# Shaping a nanobody against a bacterial MoaD/ThiS family protein

The surface this nanobody covers on its target, a bacterial MoaD/ThiS family protein, is made of beta strands and neighbouring loops. It mixes hydrophobic side chains with glycines, prolines and a few polar or positively charged residues.

Target sequence: MKIQAKSFFTVLSGGRPTIKVFDMPEGTTAEEVIREMKIDMSDGAIILINGRPSNEKSVLREGDDFAVMPPVSAA

Starting nanobody: QVQLVESGGGLVQAGGSLRLSCAASGYTSSIEYIGWFRQAPGKEREGVAAMFLKVDIALYADSVKGRFTISRDKGKNTVYLQMDSLKPEDTATYYCAAALPGRSSDWYTQWGQGTQVTVSS

This is the structural model for those sequences.
């Protein structure tokens, strides 16, 4: 299945967000896509599937819109 | 396609506050986020804060956390940057930028013309 994945980890570092398409097995989870994106989640991340907050164990489907962001800073 | 106009810059003493506005017009429904960036003379442009409009999530650079707040007016295509506890090192031209999702290659980024913020000691 094809997953369009967006990373916003670079949005504030002078870079642009990345968009990549991954060809992944059916039943692939969000954490597996994040691993393919080579994103370090040790400090956490915000995961969005079709614009909705989700977690790393969420299962993706063909055509899902996947995005990952760095954690929100406290004020 | 999308036009951005910054306003609210000015001269302020250290410890003071300013509120920047970024008014977006045109084909705004496709905007993924609006970010604030700044550039001081002789330095590279750096990101300050970003607001993801569809989910109302904010991101901040470490250098401004706890001092700056990005927000939006939900009835308007306007994003604000409230800047408190300003320091001389915050002196820069501040730009807003709107990011629109592209296909297969790059994001489309639209930039404002910038507004000057000067913080005196």
């Amino acid at each position: 299945m094809k997953i369009q994945a967006k990373s916003f980890f670079t949005v504030l570092s002078g870079g642009r967000p990345t968009i990549k398409v991954f060809d992944m097995p059916e039943g692939t989870t969000a954490e597996e896509v994040i691993r393919e994106m080579k994103i370090d989640m040790s400090d956490g991340a915000i995961i969005l599937i079709n614009g909705r907050p989700s977690n790393e164990k969420s299962v993706l489907r063909e055509g899902d819109d996947f995005a990952v962001m760095p954690p929100v800073s406290a004020a | 396609q999308v036009q951005l106009v910054e306003s609210g810059g000015g001269l302020v003493q250290a410890g003071g506050s300013l509120r920047l506005s970024c008014a977006a017009s045109g084909y705004t429904s496709s905007i993924e986020y609006i970010g604030w960036f700044r550039q001081a003379p002789g330095k590279e442009r750096e990101g300050v804060a970003a607001m993801f409009l569809k989910v109302d999530i904010a991101l901040y650079a470490d250098s401004v956390k706890g001092r700056f707040t990005i927000s939006r007016d939900k009835g308007k295509n306007t994003v604000y940057l409230q800047m408190d506890s300003l320091k001389p090192e915050d002196t820069a031209t501040y730009y807003c930028a709107a990011a629109l999702p592209g296909r297969s290659s790059d994001w489309y980024t639209q930039w404002g013309q910038g507004t000057q913020v000067t913080v005196s000691s």

Every structure and outcome here is computed by a model, and none is measured. Residues are numbered sequentially along each chain, not by an antibody scheme. Each design is made from, and compared with, the parent, meaning the best design so far. All substitutions are in the nanobody, within its binding loops CDR1, CDR2 and CDR3.

## Design 1

What do F52W and I57L in CDR2 do together with D106N in CDR3?

Result: Predicted affinity is lower. The substitutions enlarge a ring, move a side-chain branch and remove a charge. Neither this design nor the starting nanobody can be placed reliably on the target, so contacts offer no explanation. The start remains the parent.

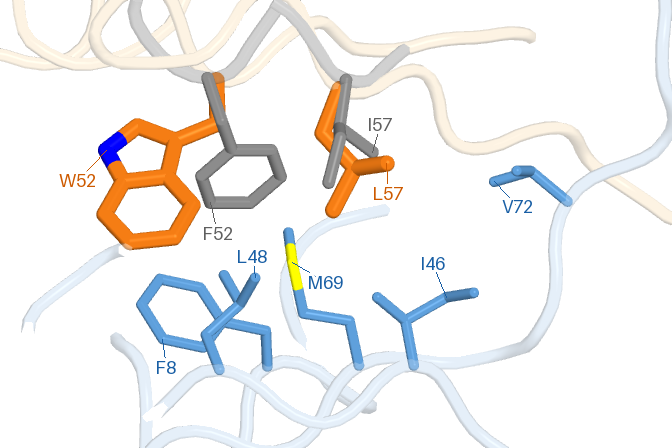
I57L and F52W near target F8, I46, L48 and M69, with old side chains in gray, new ones in orange and target residues in blue. In every panel, a dashed line is a polar contact in that particular model; the description keeps to bonds found in a majority of the models.

## Design 2

How does the nanobody respond to Y33L in CDR1, D56E in CDR2, and W107F and T109S in CDR3?

Result: This design has lower predicted affinity and is set aside. Two large aromatic side chains shrink, but the binding position is still uncertain and the cause cannot be traced.

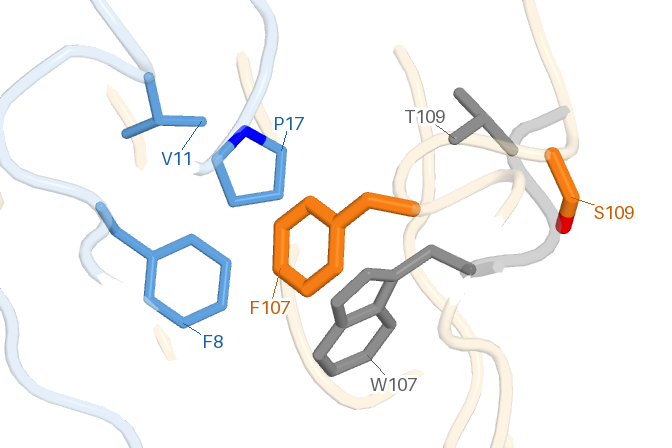
W107F and T109S near target F8, V11 and P17, with the parent overlaid on the new pose.

## Design 3

What follows from an aromatic exchange in each loop: Y33F, F52Y and W107Y?

Result: Predicted affinity is higher, and this design becomes the parent. The nanobody now takes a well-defined position. Its F33 lies against target F8 and V11, its Y52 against target L48 and M69, and its Y107 along target V11, G15, R16 and P17. These rings plausibly suit the largely nonpolar surface, though no single substitution can take the credit.

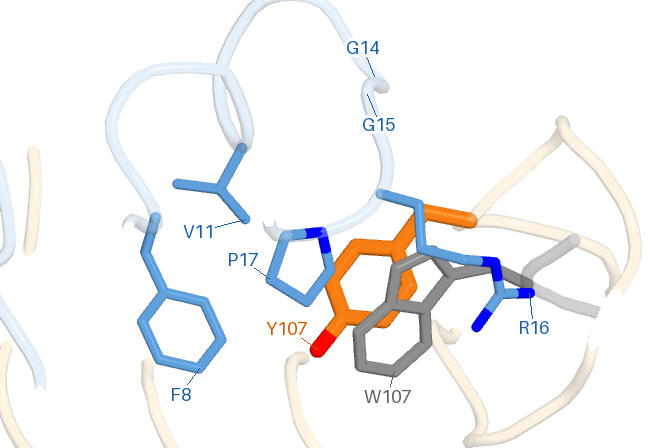
W107Y near target V11, G15, R16 and P17, with the parent overlaid on the new pose.

## Design 4

Does K54R, exchanging one positive side chain for another in CDR2, matter?

Result: Predicted affinity is essentially unchanged. The lysine has no lasting partner, whereas the arginine meets target G51 and forms a salt bridge with target D65. Meanwhile, nanobody I57 loses target L48. The gains and the loss may cancel, or the salt bridge may be worth little. The parent is kept.

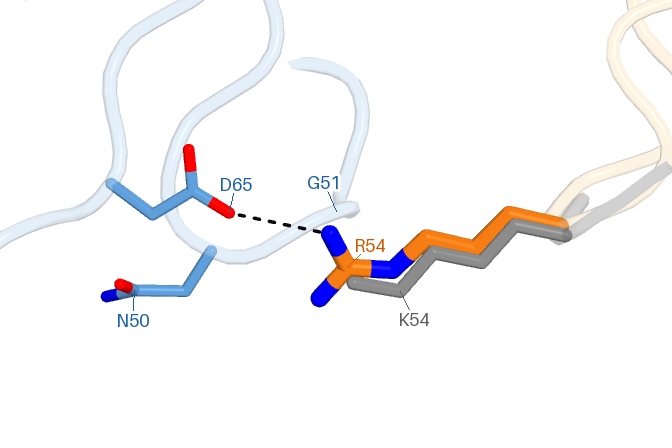
K54R with target N50, G51 and D65.

## Design 5

What if K54R comes with L53W in CDR2, plus P101L and Y108W in CDR3?

Result: Predicted affinity is much higher, and all four substitutions carry forward. Like the tyrosine before it, W108 hydrogen-bonds to the backbone of target V11, but it rests on target G15 instead of V11 and G14. The new R54 meets target G51 and hydrogen-bonds to the backbone of target N50, despite the nearby positive charge of target R52. Neither W53 nor L101 holds a contact, although the old P101 grazes target R16.

Elsewhere, nanobody E32 gains a salt bridge with target K6 and contact with target F8, and nanobody A50 reaches target L12. Nanobody F37, I57 and L100 lose their contacts with target G14, L48 and R16, respectively. A better overall seating may explain the gain, since K54R alone makes little difference.

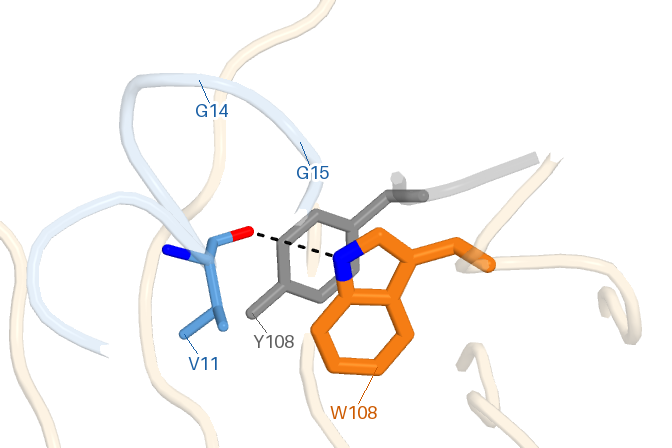
Y108W with target V11, G14 and G15.

## Design 6

What is the effect of D56G, which removes an acidic side chain from CDR2?

Result: Predicted affinity stays about level, and the parent is retained. Neither aspartate nor glycine engages the target consistently, which probably explains the tolerance.

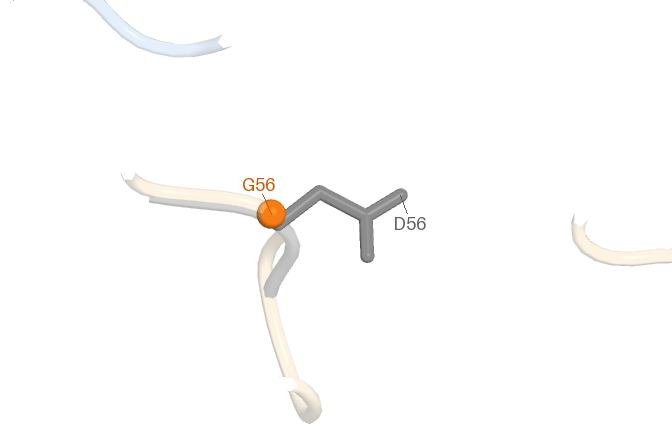
D56G, with no target residue near enough to draw.

## Design 7

How do three adjacent CDR2 substitutions, I57Y, A58K and L59G, fare?

Result: They give much lower predicted affinity and are dropped. In the parent, I57 sits against target I46 and M69, A58 skims target V72, and L59 covers target M69 and P70. The new design has no dependable placement. Adding bulk and charge while deleting a leucine side chain probably disrupts this hydrophobic patch.

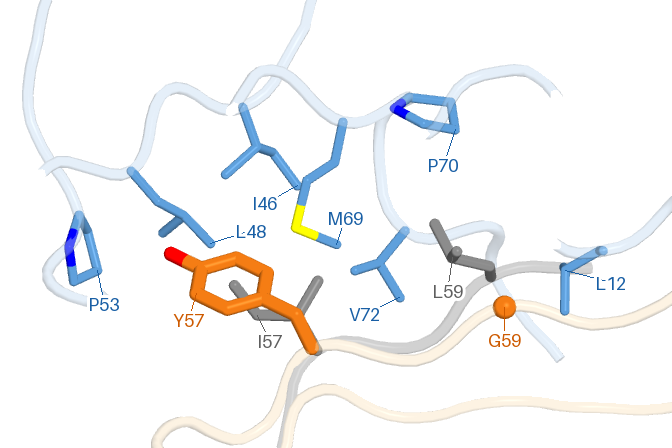
I57Y and L59G near target I46, M69, P70 and V72.

## Design 8

What comes of R54P in CDR2 with D106E, Y107F and T109S in CDR3?

Result: Predicted affinity is lower, so the parent stands. Proline loses the arginine's hydrogen bond to target N50 and only brushes target G51. F107 keeps the tyrosine's contacts and adds target F8, which nanobody E32 loses. Nanobody position 106 still grazes target R16, and 109 remains unengaged. The reduced contact at 54 or the missing hydroxyl at 107 could contribute, but their effects cannot be separated.

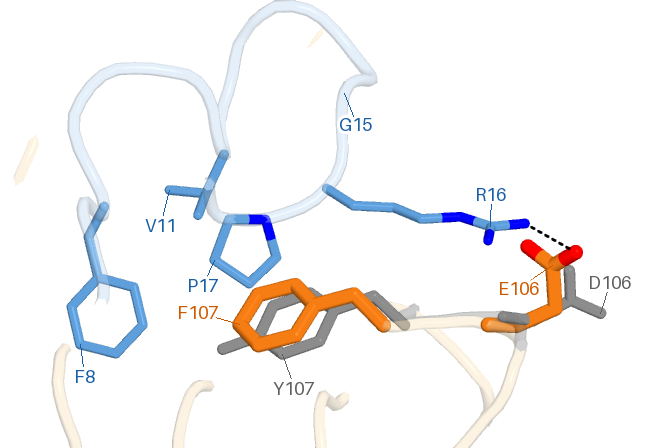
Y107F and D106E near target F8, V11, R16 and P17.

## Design 9

Where do A50I and Y52N in CDR2, with Y107E in CDR3, lead?

Result: Predicted affinity is far lower, and the parent is kept. The model no longer settles on a binding position. In the parent, A50 meets target L12, Y52 spans target F8, L48, G51 and M69, and Y107 lies along target V11, R16 and P17. Smaller polar side chains probably cannot replace those rings, and isoleucine may crowd the alanine's site.

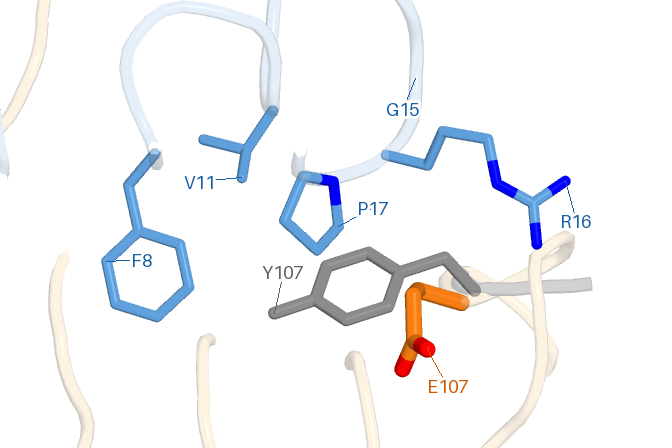
Y107E near target V11, R16 and P17, with the variant overlaid on the parent's pose.

## Design 10

What happens with F33L in CDR1, Y52E in CDR2 and S104G in CDR3?

Result: Much lower predicted affinity rules this design out, and its placement is uncertain. The parent's F33 contacts target F8, V11 and M69, sharing F8 and M69 with its Y52, while its S104 only skims target R16. Removing both rings and introducing a charge likely breaks up this nonpolar cluster.

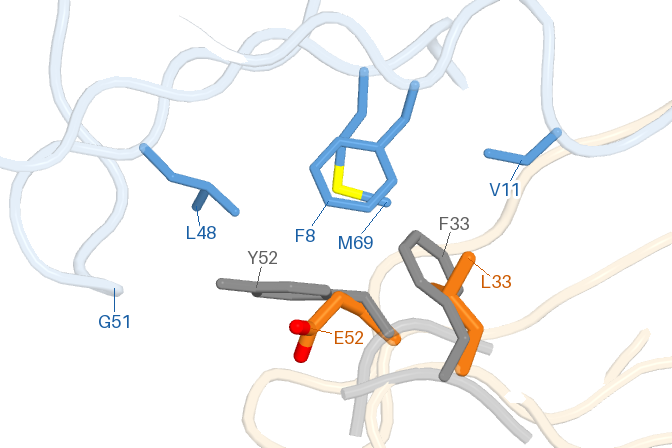
F33L and Y52E near target F8, V11, L48 and M69.

## Design 11

What does Y52R in CDR2 do on its own?

Result: Predicted affinity is much lower, and the parent keeps its tyrosine. With the ring gone from target F8, L48, G51 and M69, no reliable complex emerges. This single substitution shows the position's importance in the model. Arginine is also large, but its flexible, charged side chain seems poorly suited to a hydrophobic site.

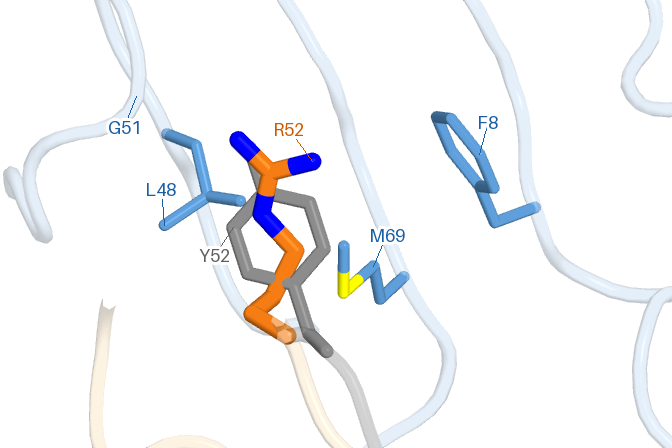
Y52R with target F8, L48, G51 and M69.

## Design 12

How does S105R, adding a positive charge to CDR3, compare with the parent?

Result: It comes out lower in predicted affinity and is not kept. The backbone hydrogen bond to target R16 survives, but other contacts shift. Nanobody F37 gains target G14, nanobody L59 gains target L12, and nanobody G47 forms a backbone hydrogen bond with that leucine. Nanobody A50 and W108 lose target L12 and G15, respectively. This reseating, or repulsion from target R16, may be responsible.

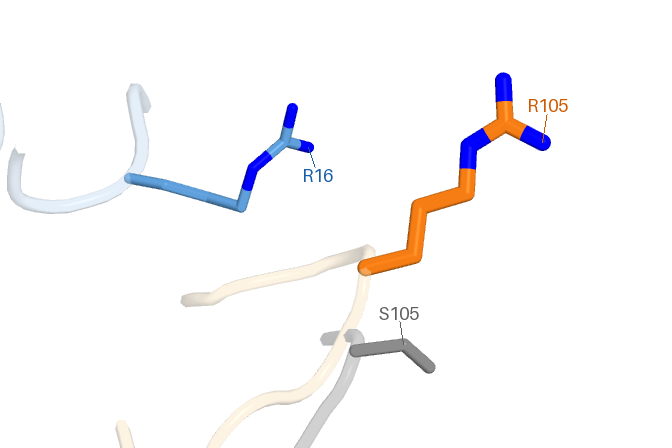
S105R beside target R16.

## Design 13

What do F33M in CDR1 and A50G and R54Y in CDR2 bring?

Result: Together they make predicted affinity far lower, leaving the parent in place. M33 retains target F8 and V11 but loses M69, G50 scarcely reaches target L12, and Y54 gives up target N50 and G51. Nanobody E32, V55 and L59 also part from target F8, P53 and M69, respectively. Thinner packing across the interface is the likely cause.

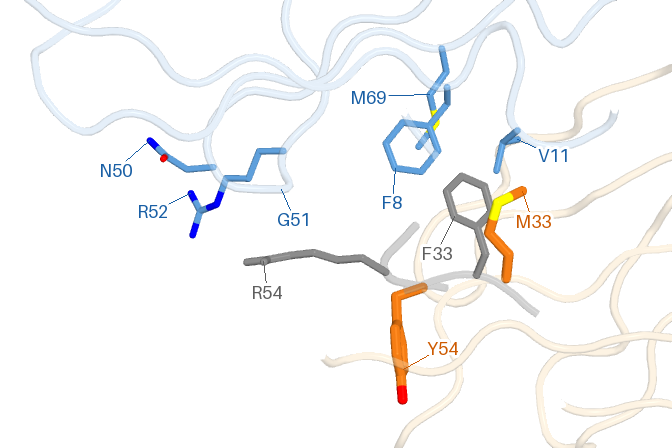
F33M and R54Y near target F8, V11, N50, G51 and M69.

## Design 14

How does F33T in CDR1 combine with I57V in CDR2, and D106E and Y107F in CDR3?

Result: Predicted affinity is much lower, and the design, which lacks a clear binding position, is discarded. Threonine removes the ring facing target F8, V11 and M69, and valine shortens the side chain facing target I46 and M69. The CDR3 pair also appears in design 8, which keeps a defined interface, so suspicion falls more on F33T and I57V.

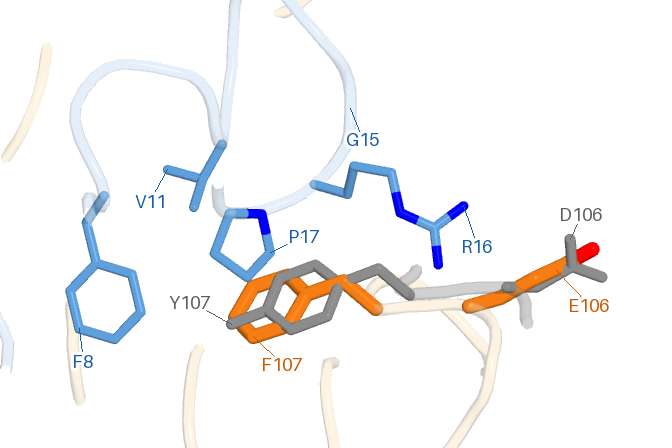
Y107F and D106E near target V11, R16 and P17, with the variant overlaid on the parent's pose.

## Design 15

What does A58P, placing a proline in CDR2, do?

Result: Predicted affinity is higher, making this the new parent. Alanine only brushes target V72, whereas proline sits against it. The added nonpolar contact, and perhaps a stiffer backbone, may explain the gain. It comes even though nanobody R54 loses its hydrogen bond to target N50 and nanobody K65 loses contact with target S73.

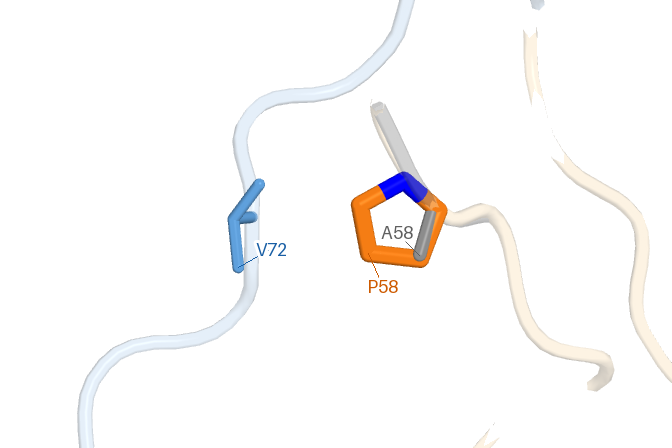
A58P beside target V72.

## Design 16

What happens when L59Y puts an aromatic ring at the next CDR2 position?

Result: Predicted affinity is far lower, so leucine stays. Tyrosine keeps target M69 and P70, adds target L12, and hydrogen-bonds to the backbone of P70. Nanobody F37 and W108 gain packing with target G14 and V11, nanobody G47 forms a backbone hydrogen bond with target L12, and nanobody R54 is no longer close to target R52.

However, nanobody A50 loses target L12 and nanobody Y52 loses target F8. The larger side chain may push the interface into a poorer seating, resembling that of design 12. New contacts need not add up to a better fit.

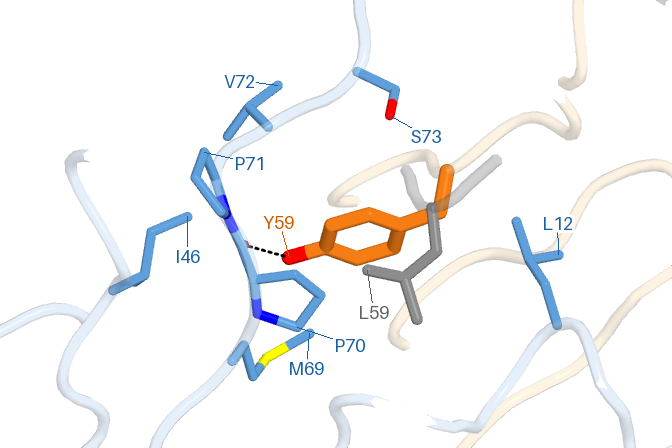
L59Y near target L12, M69 and P70.

## What the predictions favor

Design 15 is the best overall, with a confidently modelled interface and much higher predicted affinity than the start. It carries Y33F, F52Y, L53W, K54R, A58P, P101L, W107Y and Y108W.

Final nanobody: QVQLVESGGGLVQAGGSLRLSCAASGYTSSIEFIGWFRQAPGKEREGVAAMYWRVDIPLYADSVKGRFTISRDKGKNTVYLQMDSLKPEDTATYYCAAALLGRSSDYWTQWGQGTQVTVSS

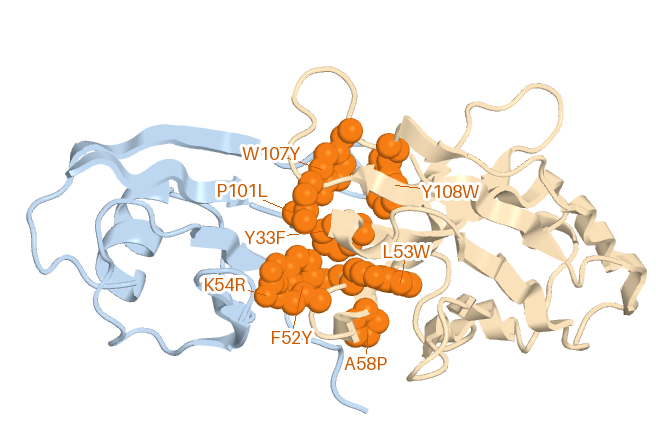
The final complex, with the target in pale blue, the nanobody in pale orange and side chains that differ from the start as orange spheres.

The predictions favor aromatic rings at the centre, with nanobody F33 and Y52 covering target F8, V11, L48 and M69. Beside them, medium-sized nonpolar side chains at nanobody I57, P58 and L59 suit target I46, M69, P70 and V72. The small nanobody A50 meets target L12, and predicted affinity is lower in each design that loses this contact.

In CDR3, aromatic Y107 and W108 line the target loop from V11 to P17, supported by hydrogen bonds from nanobody S105 and W108. Acidic nanobody E32 pairs with target K6, though it is never varied. Nanobody position 56 tolerates glycine, and the hydrogen bond from R54 appears dispensable.

Single substitutions argue against arginine at nanobody positions 52 and 105, and against tyrosine at 59. Combined substitutions suggest, less firmly, avoiding nonaromatic residues at 33 and 107, small polar ones at 52, and glycine at 50 or 59. Overall, the predictions favor close-fitting, uncharged side chains over the target's hydrophobic patch.